Interviewer: This site on adenylate kinase from Actinomycetota mixes exposed leucines and prolines with arginines and acidic side chains. How does a 66-residue minibinder cover the greasy parts without stranding the charges?

The target sequence: MRGHRLLVTGPSGAGSTTLGRSLATLWAVPHADVDDYLWLPTAPPYTHKRPVEERLALMHALFVPRAAWVLSGSLRGWGDGVIAQADGVVFLTIDADTRMDRLKRREYVRYGESIENGGAHEAAHHDFMHWARGYEDTEVPGRRSKDERWLARLTCPVLRLDSTRPLDLLVKAVTDWCGEEVTAGGRRP

The starting binder: MAFDFDLDDPEERRRLEAAYRILMRSYFGDRPPSFEEAEAYIRRHLARDFASMTLAYNEMRRRERR

Co-folded model of the target and the binder:
């Protein structure tokens, strides 16, 4: 039986990896995290990007050929060939305040106290948080509007979910949607 | 879950070799590790998917006749 190939994505801080991992665990299929492919394995992590062709080579060697999988994260601008393999897309939405709070907590998990009080990563942390706050910025071609245009050109079913909802309800919503709307050939409700 | 690689498929073997080279360069630079060094390091430090790929590549190399 062919399973589903799903992309779970959204703005930074939306929780796509948490949802993607939970779905993949429930369905007993591979979970792929874009960050494992995007970033070189440096100390500190998440600072140096892998060349695009290497990201794609790794993805095509590992999860892309499989009959079912869940990919979490964003690959807009470089991963269109992988996105074309997806049977459906889940796009997480989230209010800016909650998103920024989640990102701050994630930064502490990744870097610890070095993001504070003259620590080695304080400047980079402030630059990242400033960049992340600009997702909703309307004064330049904003990243939200880029996401909306990208979603509009997808030919597979798209499910939009408010990621502030409890995780178990998000998992149920995606699972029900997949059973009803995500088939071979990608139909929408 | 570990991937099921078809080690009899020549295209899959080519993809595994290319991916292995990318990963080894990422972790070891231009100094090639032994199979044992790669497996030990990768089991301890890589995402599960990359560890599975590396183990599959090592098995592929063991099966090859020279």
């Amino acid at each position: 039986m062919r399973g589903h190939r799903l992309l779970v994505t959204g703005p930074s801080g939306a929780g796509s990896t948490t949802l993607g991992r939970s779905l993949a665990t429930l369905w007993a299929v591979p979970h792929a995290d874009v960050d494992d492919y995007l970033w070189l394995p440096t100390a500190p992590p998440y600072t140096h990007k892998r060349p695009v062709e290497e990201r794609l080579a790794l993805m095509h060697a590992l999860f892309v050929p499989r009959a079912a999988w869940v990919l979490s994260g964003s690959l807009r601008g470089w991963g269109d060939g992988v996105i074309a393999q997806a049977d459906g897309v889940v796009f997480l939405t989230i209010d800016a305040d909650t998103r920024m709070d989640r990102l701050k907590r994630r930064e502490y998990v990744r870097y610890g106290e070095s993001i504070e009080n003259g620590g080695a990563h304080e400047a980079a942390h402030h630059d990242f948080m400033h960049w992340a706050r600009g997702y909703e910025d309307t004064e330049v071609p904003g990243r939200r509007s880029k996401d909306e245009r990208w979603l509009a050109r997808l030919t597979c079913p798209v499910l939009r979910l408010d990621s502030t909802r409890p995780l178990d309800l998000l998992v149920k919503a995606v699972t029900d949607w997949c059973g009803e709307e995500v088939t071979a050939g990608g139909r929408r409700p | 879950m570990a991937f099921d690689f078809d080690l009899d498929d020549p295209e899959e073997r080519r993809r595994l070799e290319a991916a292995y080279r990318i990963l080894m360069r990422s972790y070891f630079g231009d100094r090639p590790p032994s199979f044992e060094e790669a497996e030990a390091y990768i089991r301890r430090h890589l995402a599960r998917d990359f560890a599975s790929m590396t183990l599959a590549y090592n098995e592929m190399r063991r099966r090859e006749r020279r």

Designer: It has to match each patch with suitable chemistry. Every structure and outcome here is a computed prediction, judged at the interface, and none is measured. At the start, the binder's Phe3, Phe5, Phe50 and Met53 gather around target Leu62, while its first helix runs past target Ala61, Leu58 and Glu54 toward Pro41.

Interviewer: What happens when the binder takes Phe5Tyr, Ile22Ala and Asp49Glu together?

Designer: The variant ranks far lower, with no reliable pose. Phe5 originally rests on target Leu62 and Ile22 on target Glu54 and Leu58, while Asp49 only grazes the surface. Adding a hydroxyl or shrinking isoleucine could spoil that packing, but the effects can't be separated.

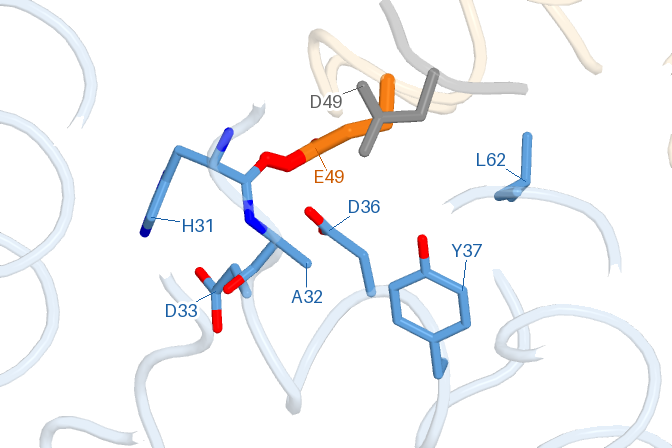
Asp49Glu near target His31, Tyr37 and Leu62, with the old side chain gray, the new one orange and target residues blue. Throughout, dashed lines are the polar contacts of just the one model drawn; the text counts only contacts that most of the models share.

Interviewer: And Asp30Gly alone?

Designer: It is less likely to bind, by the model. Neither residue makes lasting contact with the target, so contacts don't explain this. Glycine may loosen the binder's loop.

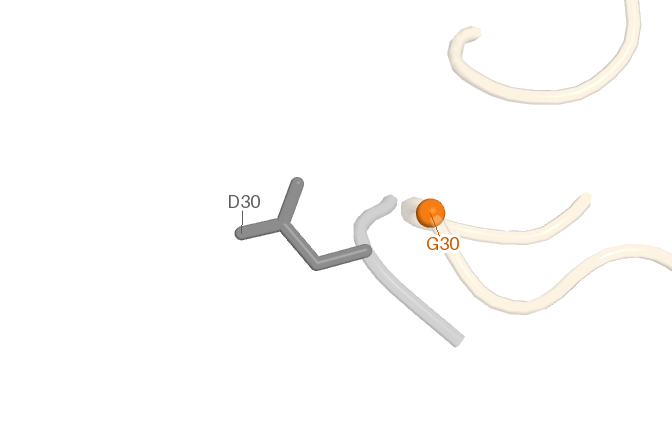
Asp30Gly, with no target residue close enough to draw.

Interviewer: How about Arg15Leu, Ile22Tyr and Pro32Glu?

Designer: They are predicted to destabilize the complex severely, leaving its geometry uncertain. In the starting binder, Arg15 lies against target Ala61, Ile22 covers target Leu58, and Pro32 has no regular partner. Tyrosine might be too bulky, though any of the three could be responsible.

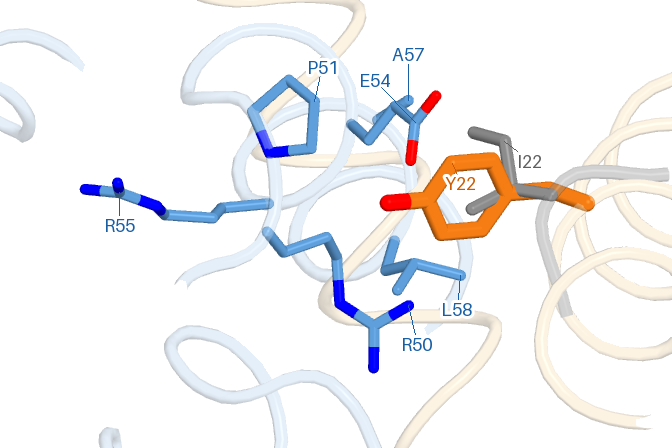
Ile22Tyr laid onto the earlier pose, near target Glu54 and Leu58.

Interviewer: What of Arg15Asn with Tyr27Phe?

Designer: This variant is much less likely to bind, by the model, and cannot be placed with confidence. Asparagine may be too short to reach target Ala61 as arginine does, while phenylalanine removes the hydroxyl from a ring touching target Pro41.

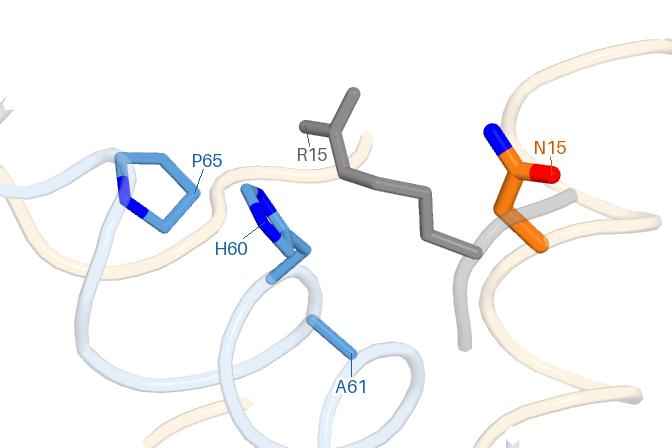
Arg15Asn laid onto the earlier pose, near target His60, Ala61 and Pro65.

Interviewer: Where do Ser26Asn, Phe35Tyr and Thr54Phe lead?

Designer: They rank higher and become the best design so far. Binder Asn26 keeps serine's contact with target Pro41 and hydrogen bond to Arg50, adding contact with target Leu40 and a hydrogen bond to Glu54. An amide suits that charged pair because it both accepts and donates. Binder Phe54 reaches target Leu62, which threonine did not, while position 35 stays off the interface. Either gain could matter, and together the changes outweigh binder Arg15 nearing target Arg66.

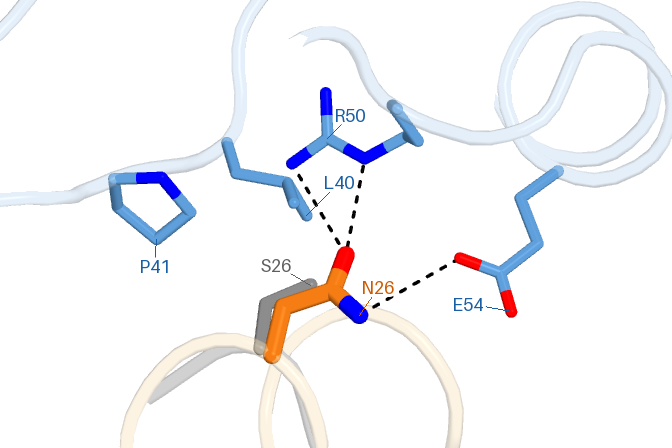
Ser26Asn with target Leu40, Pro41, Arg50 and Glu54.

Interviewer: What does Asp49Met do on that background?

Designer: It ranks far lower. Binder Asp49 now touches target Pro30 and hydrogen-bonds to the His31 backbone. Methionine's side chain cannot donate or strongly accept such a bond, and it settles against target Asp36, Tyr37 and Leu62 as the pose shifts. New contacts, including a salt bridge from binder Arg48 to target Asp36, apparently don't compensate.

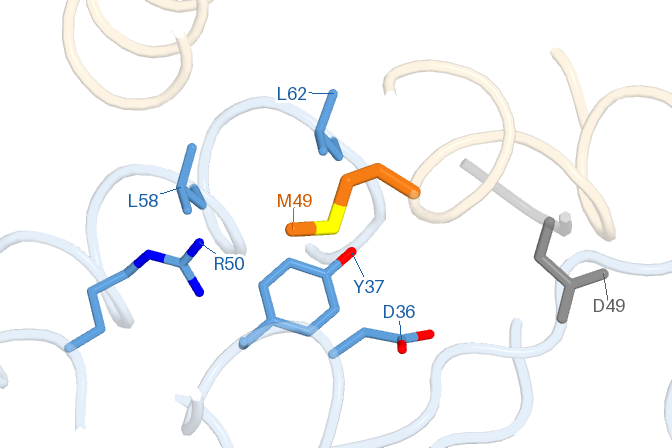
Asp49Met near target Asp36, Tyr37 and Leu62, with the old binder laid onto the new pose.

Interviewer: And Met53Ser?

Designer: It is predicted to stabilize the complex and is carried forward. Serine gives up methionine's contact with target Leu62, but binder Phe3 gains target Ala28 and Val29. A smaller side chain may let the binder seat better, even though its Arg48 approaches target Arg21.

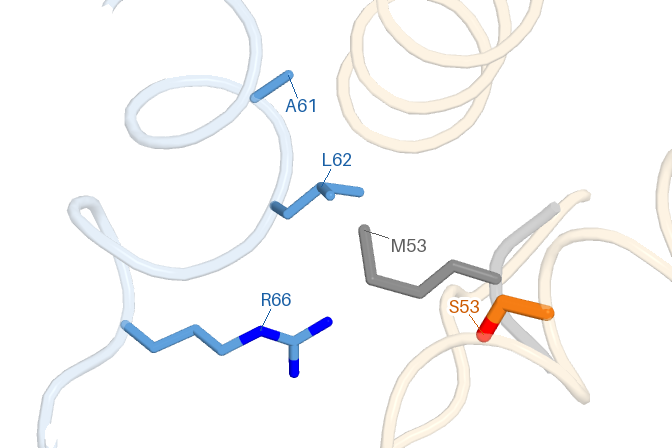
Met53Ser with target Ala61, Leu62 and Arg66.

Interviewer: How do Phe3Tyr, Asn26Ser and Asp49Glu fare?

Designer: The variant ranks lower than the best design so far. Binder Tyr3 loses target Ala28, though it gains a backbone hydrogen bond with target Arg66. Ser26 keeps target Arg50 but loses Leu40 and Glu54. Binder Asp49 has by now a salt bridge to target Arg21 alongside its His31 bond, and glutamate holds neither. No single loss can take the blame.

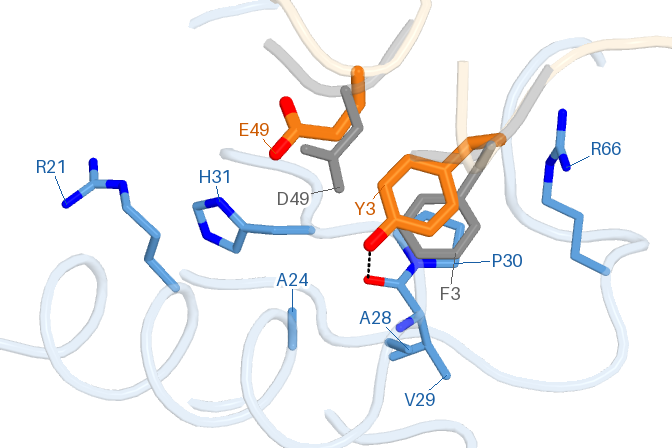
Phe3Tyr and Asp49Glu with target Arg21, Ala28, His31 and Arg66.

Interviewer: What about Phe5Asp, Arg15Gln and Asp49Asn?

Designer: By the model, binding becomes far less likely, and no dependable pose emerges. The mutations replace the ring on target Leu62 with a charge, neutralize the partner of target Arg21, and remove an arginine that hydrogen-bonds to the target's Ala61 backbone and touches Pro65. Each could contribute.

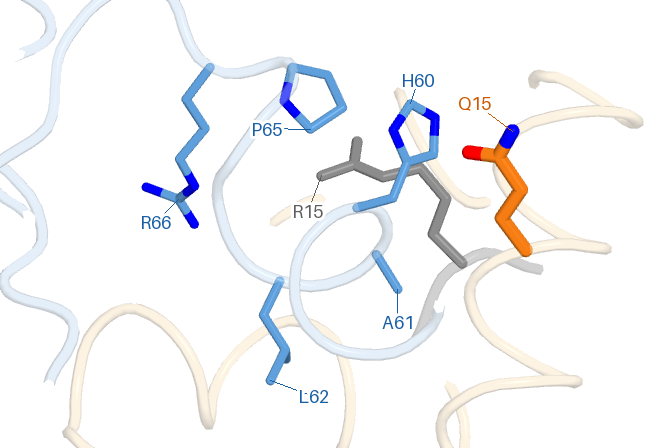
Arg15Gln with target Ala61, Pro65 and Arg66.

Interviewer: And Phe5Glu with Arg15Glu?

Designer: A large destabilization is predicted, again without a trustworthy pose. Acids might seem suited to nearby target Arg66, but a carboxylate is a poor cover for target Leu62 and cannot donate arginine's hydrogen bond to the Ala61 backbone.

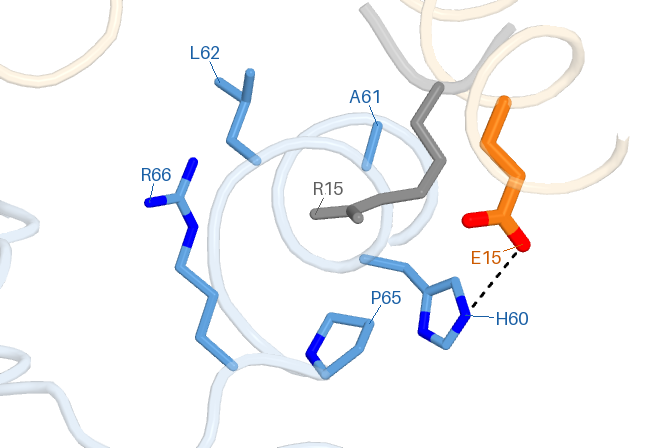
Arg15Glu with target Ala61, Pro65 and Arg66.

Interviewer: What does Tyr27Phe do by itself?

Designer: The ranking is essentially unchanged, so tyrosine stays. Both rings lie on target Pro41, suggesting the hydroxyl is dispensable. That casts suspicion on Arg15Asn in the earlier pair, although the background differs.

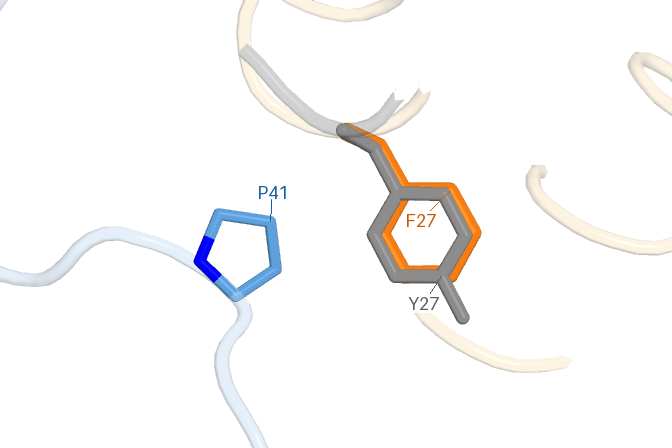
Tyr27Phe with target Pro41.

Interviewer: How about Asn26Tyr and Arg48Gln?

Designer: Together they are predicted to destabilize the complex. Binder Tyr26 lies against target Leu40 and Pro41 but forfeits both hydrogen bonds, to Arg50 and Glu54. The binder's Tyr27 also leaves target Pro41, and its Phe3 trades target Ala28 and Val29 for Phe63. Gln48 removes the like-charge encounter with target Arg21, but that seems not to offset the losses.

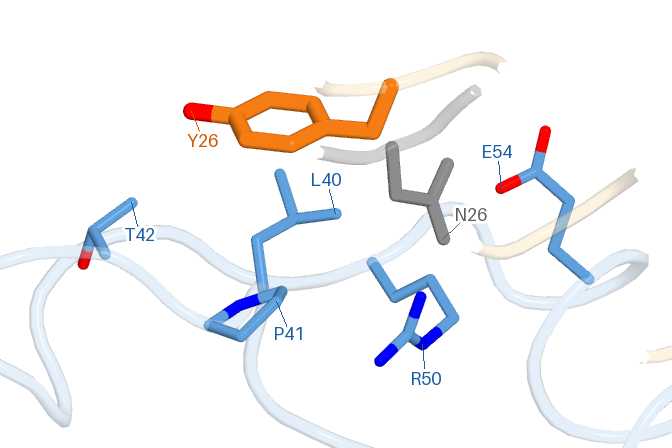
Asn26Tyr with target Leu40, Pro41, Arg50 and Glu54.

Interviewer: And Arg48Lys?

Designer: It is about equally likely to bind, by the model, and isn't kept. Lysine escapes the close approach to target Arg21 without finding a partner, so that repulsion probably costs little.

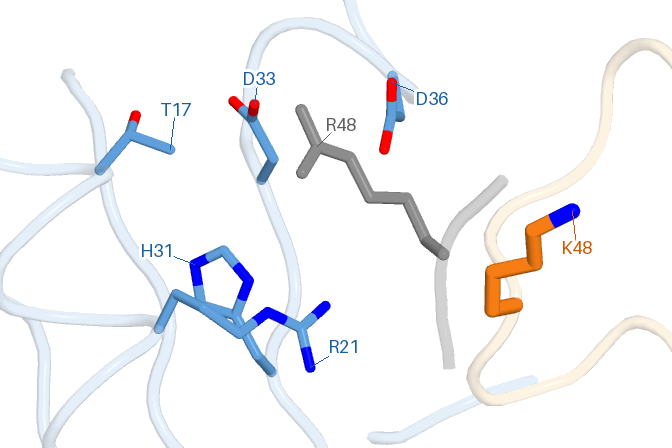
Arg48Lys with target Arg21, His31 and Asp36.

Interviewer: What about Asp49Glu alone?

Designer: It ranks about level, and aspartate remains. The longer glutamate only brushes target Arg21 and His31, losing the salt bridge and hydrogen bond. Those exact bonds therefore look less important than having an acidic group in this area.

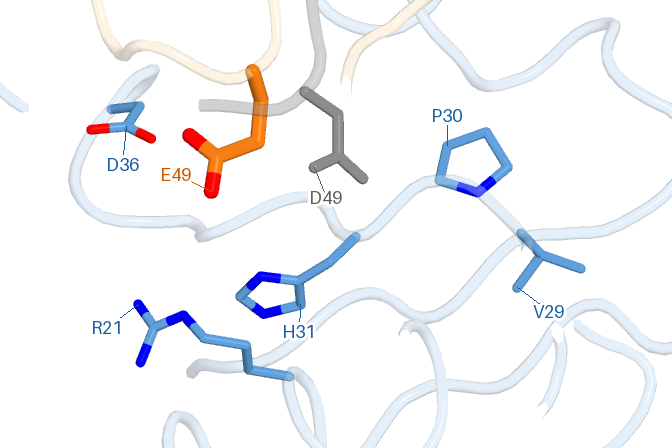
Asp49Glu with target Arg21, Pro30 and His31.

Interviewer: What comes of Asp4Phe with Leu23Tyr?

Designer: This pair is more likely to bind, by the model, and becomes the best design so far. Binder Tyr23 spans target Leu58 and Leu62, where leucine reached only Leu58. Binder Phe4 makes a backbone hydrogen bond with target Arg66, which aspartate hardly touched. The binder's Phe5 also gains target Ala61, while its Ala19 leaves Leu62. Broader cover of the leucines is a plausible reason, but neither mutation is isolated.

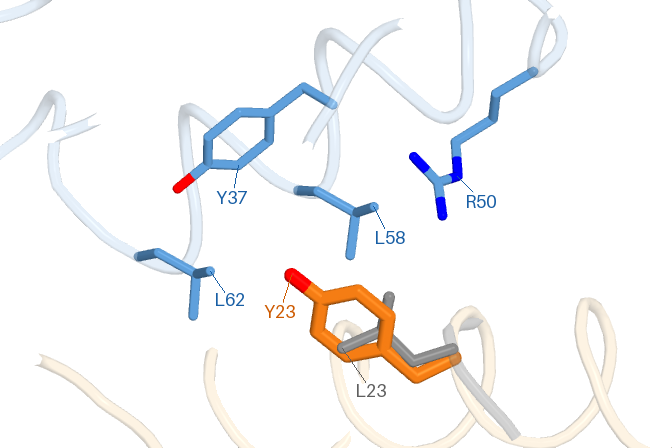
Leu23Tyr with target Tyr37, Leu58 and Leu62.

Interviewer: And Ser52Asp?

Designer: It is predicted to leave stability much as it is, and isn't adopted. Neither side chain engages the target consistently, so the added charge seems to have little to act on.

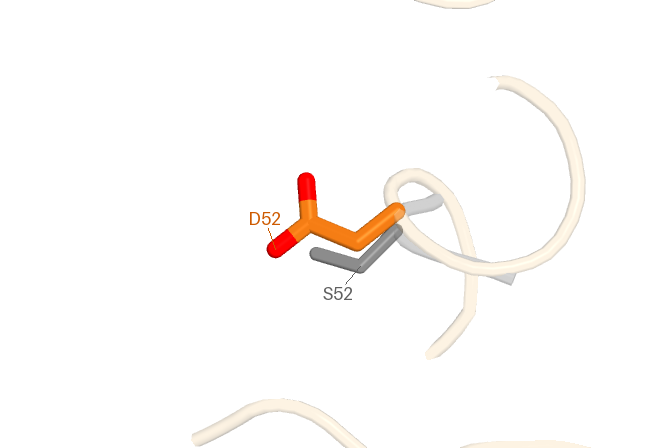
Ser52Asp, with no target residue near enough to draw.

Interviewer: What happens with Asp30Gly and Asp49Met combined?

Designer: The variant ranks far lower, in keeping with each mutation's earlier showing. Binder position 30 still has no partner. Met49 abandons target Arg21 and His31 for Asp36, Tyr37 and Leu62, and the pose moves again. The binder's N-terminus slides from target Ala28 and Val29 to Ala67 and Ala68.

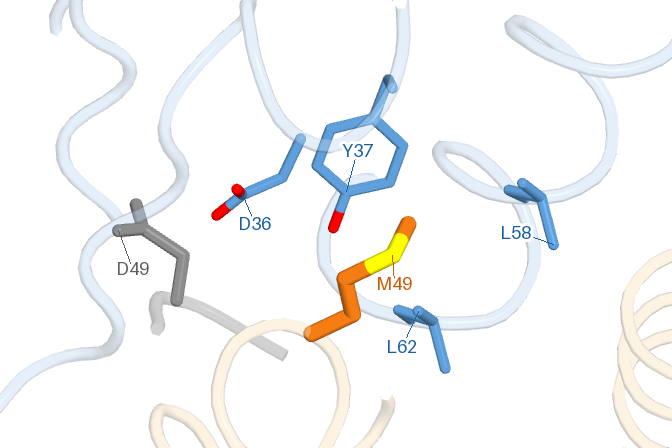
Asp49Met near target Asp36, Tyr37 and Leu62, with the old binder laid onto the new pose.

Interviewer: Which design comes out best overall?

Designer: The one carrying Asp4Phe, Leu23Tyr, Ser26Asn, Phe35Tyr, Met53Ser and Thr54Phe. It ranks far higher than the start, with a confidently predicted interface.

Its sequence: MAFFFDLDDPEERRRLEAAYRIYMRNYFGDRPPSYEEAEAYIRRHLARDFASSFLAYNEMRRRERR

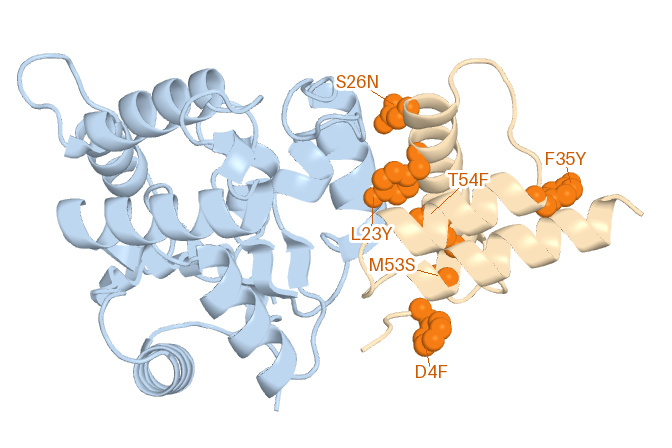
The final complex, with the target pale blue, the binder pale orange and the mutated side chains as orange spheres.

Interviewer: So what does this target want from a binder?

Designer: The predictions favor hydrophobic cover over target Leu58 and Leu62, supplied by binder Phe5, Ile22, Tyr23, Phe50 and Phe54, with a small serine at 53. Binder Phe3 covers target Ala28 to Pro30, and either tyrosine or phenylalanine at 27 suits target Pro41.

At the polar edges, they favor binder Asn26 bridging target Arg50 and Glu54, Arg25 pairing with target Glu54, Arg15 reaching the target's Ala61 backbone, and an acid at 49 near target Arg21 and His31.

They argue against methionine at binder position 49 and glycine at 30. Replacing binder Phe5, Arg15 or Ile22 also looks risky, though those positions only change alongside others, so their individual importance remains an inference.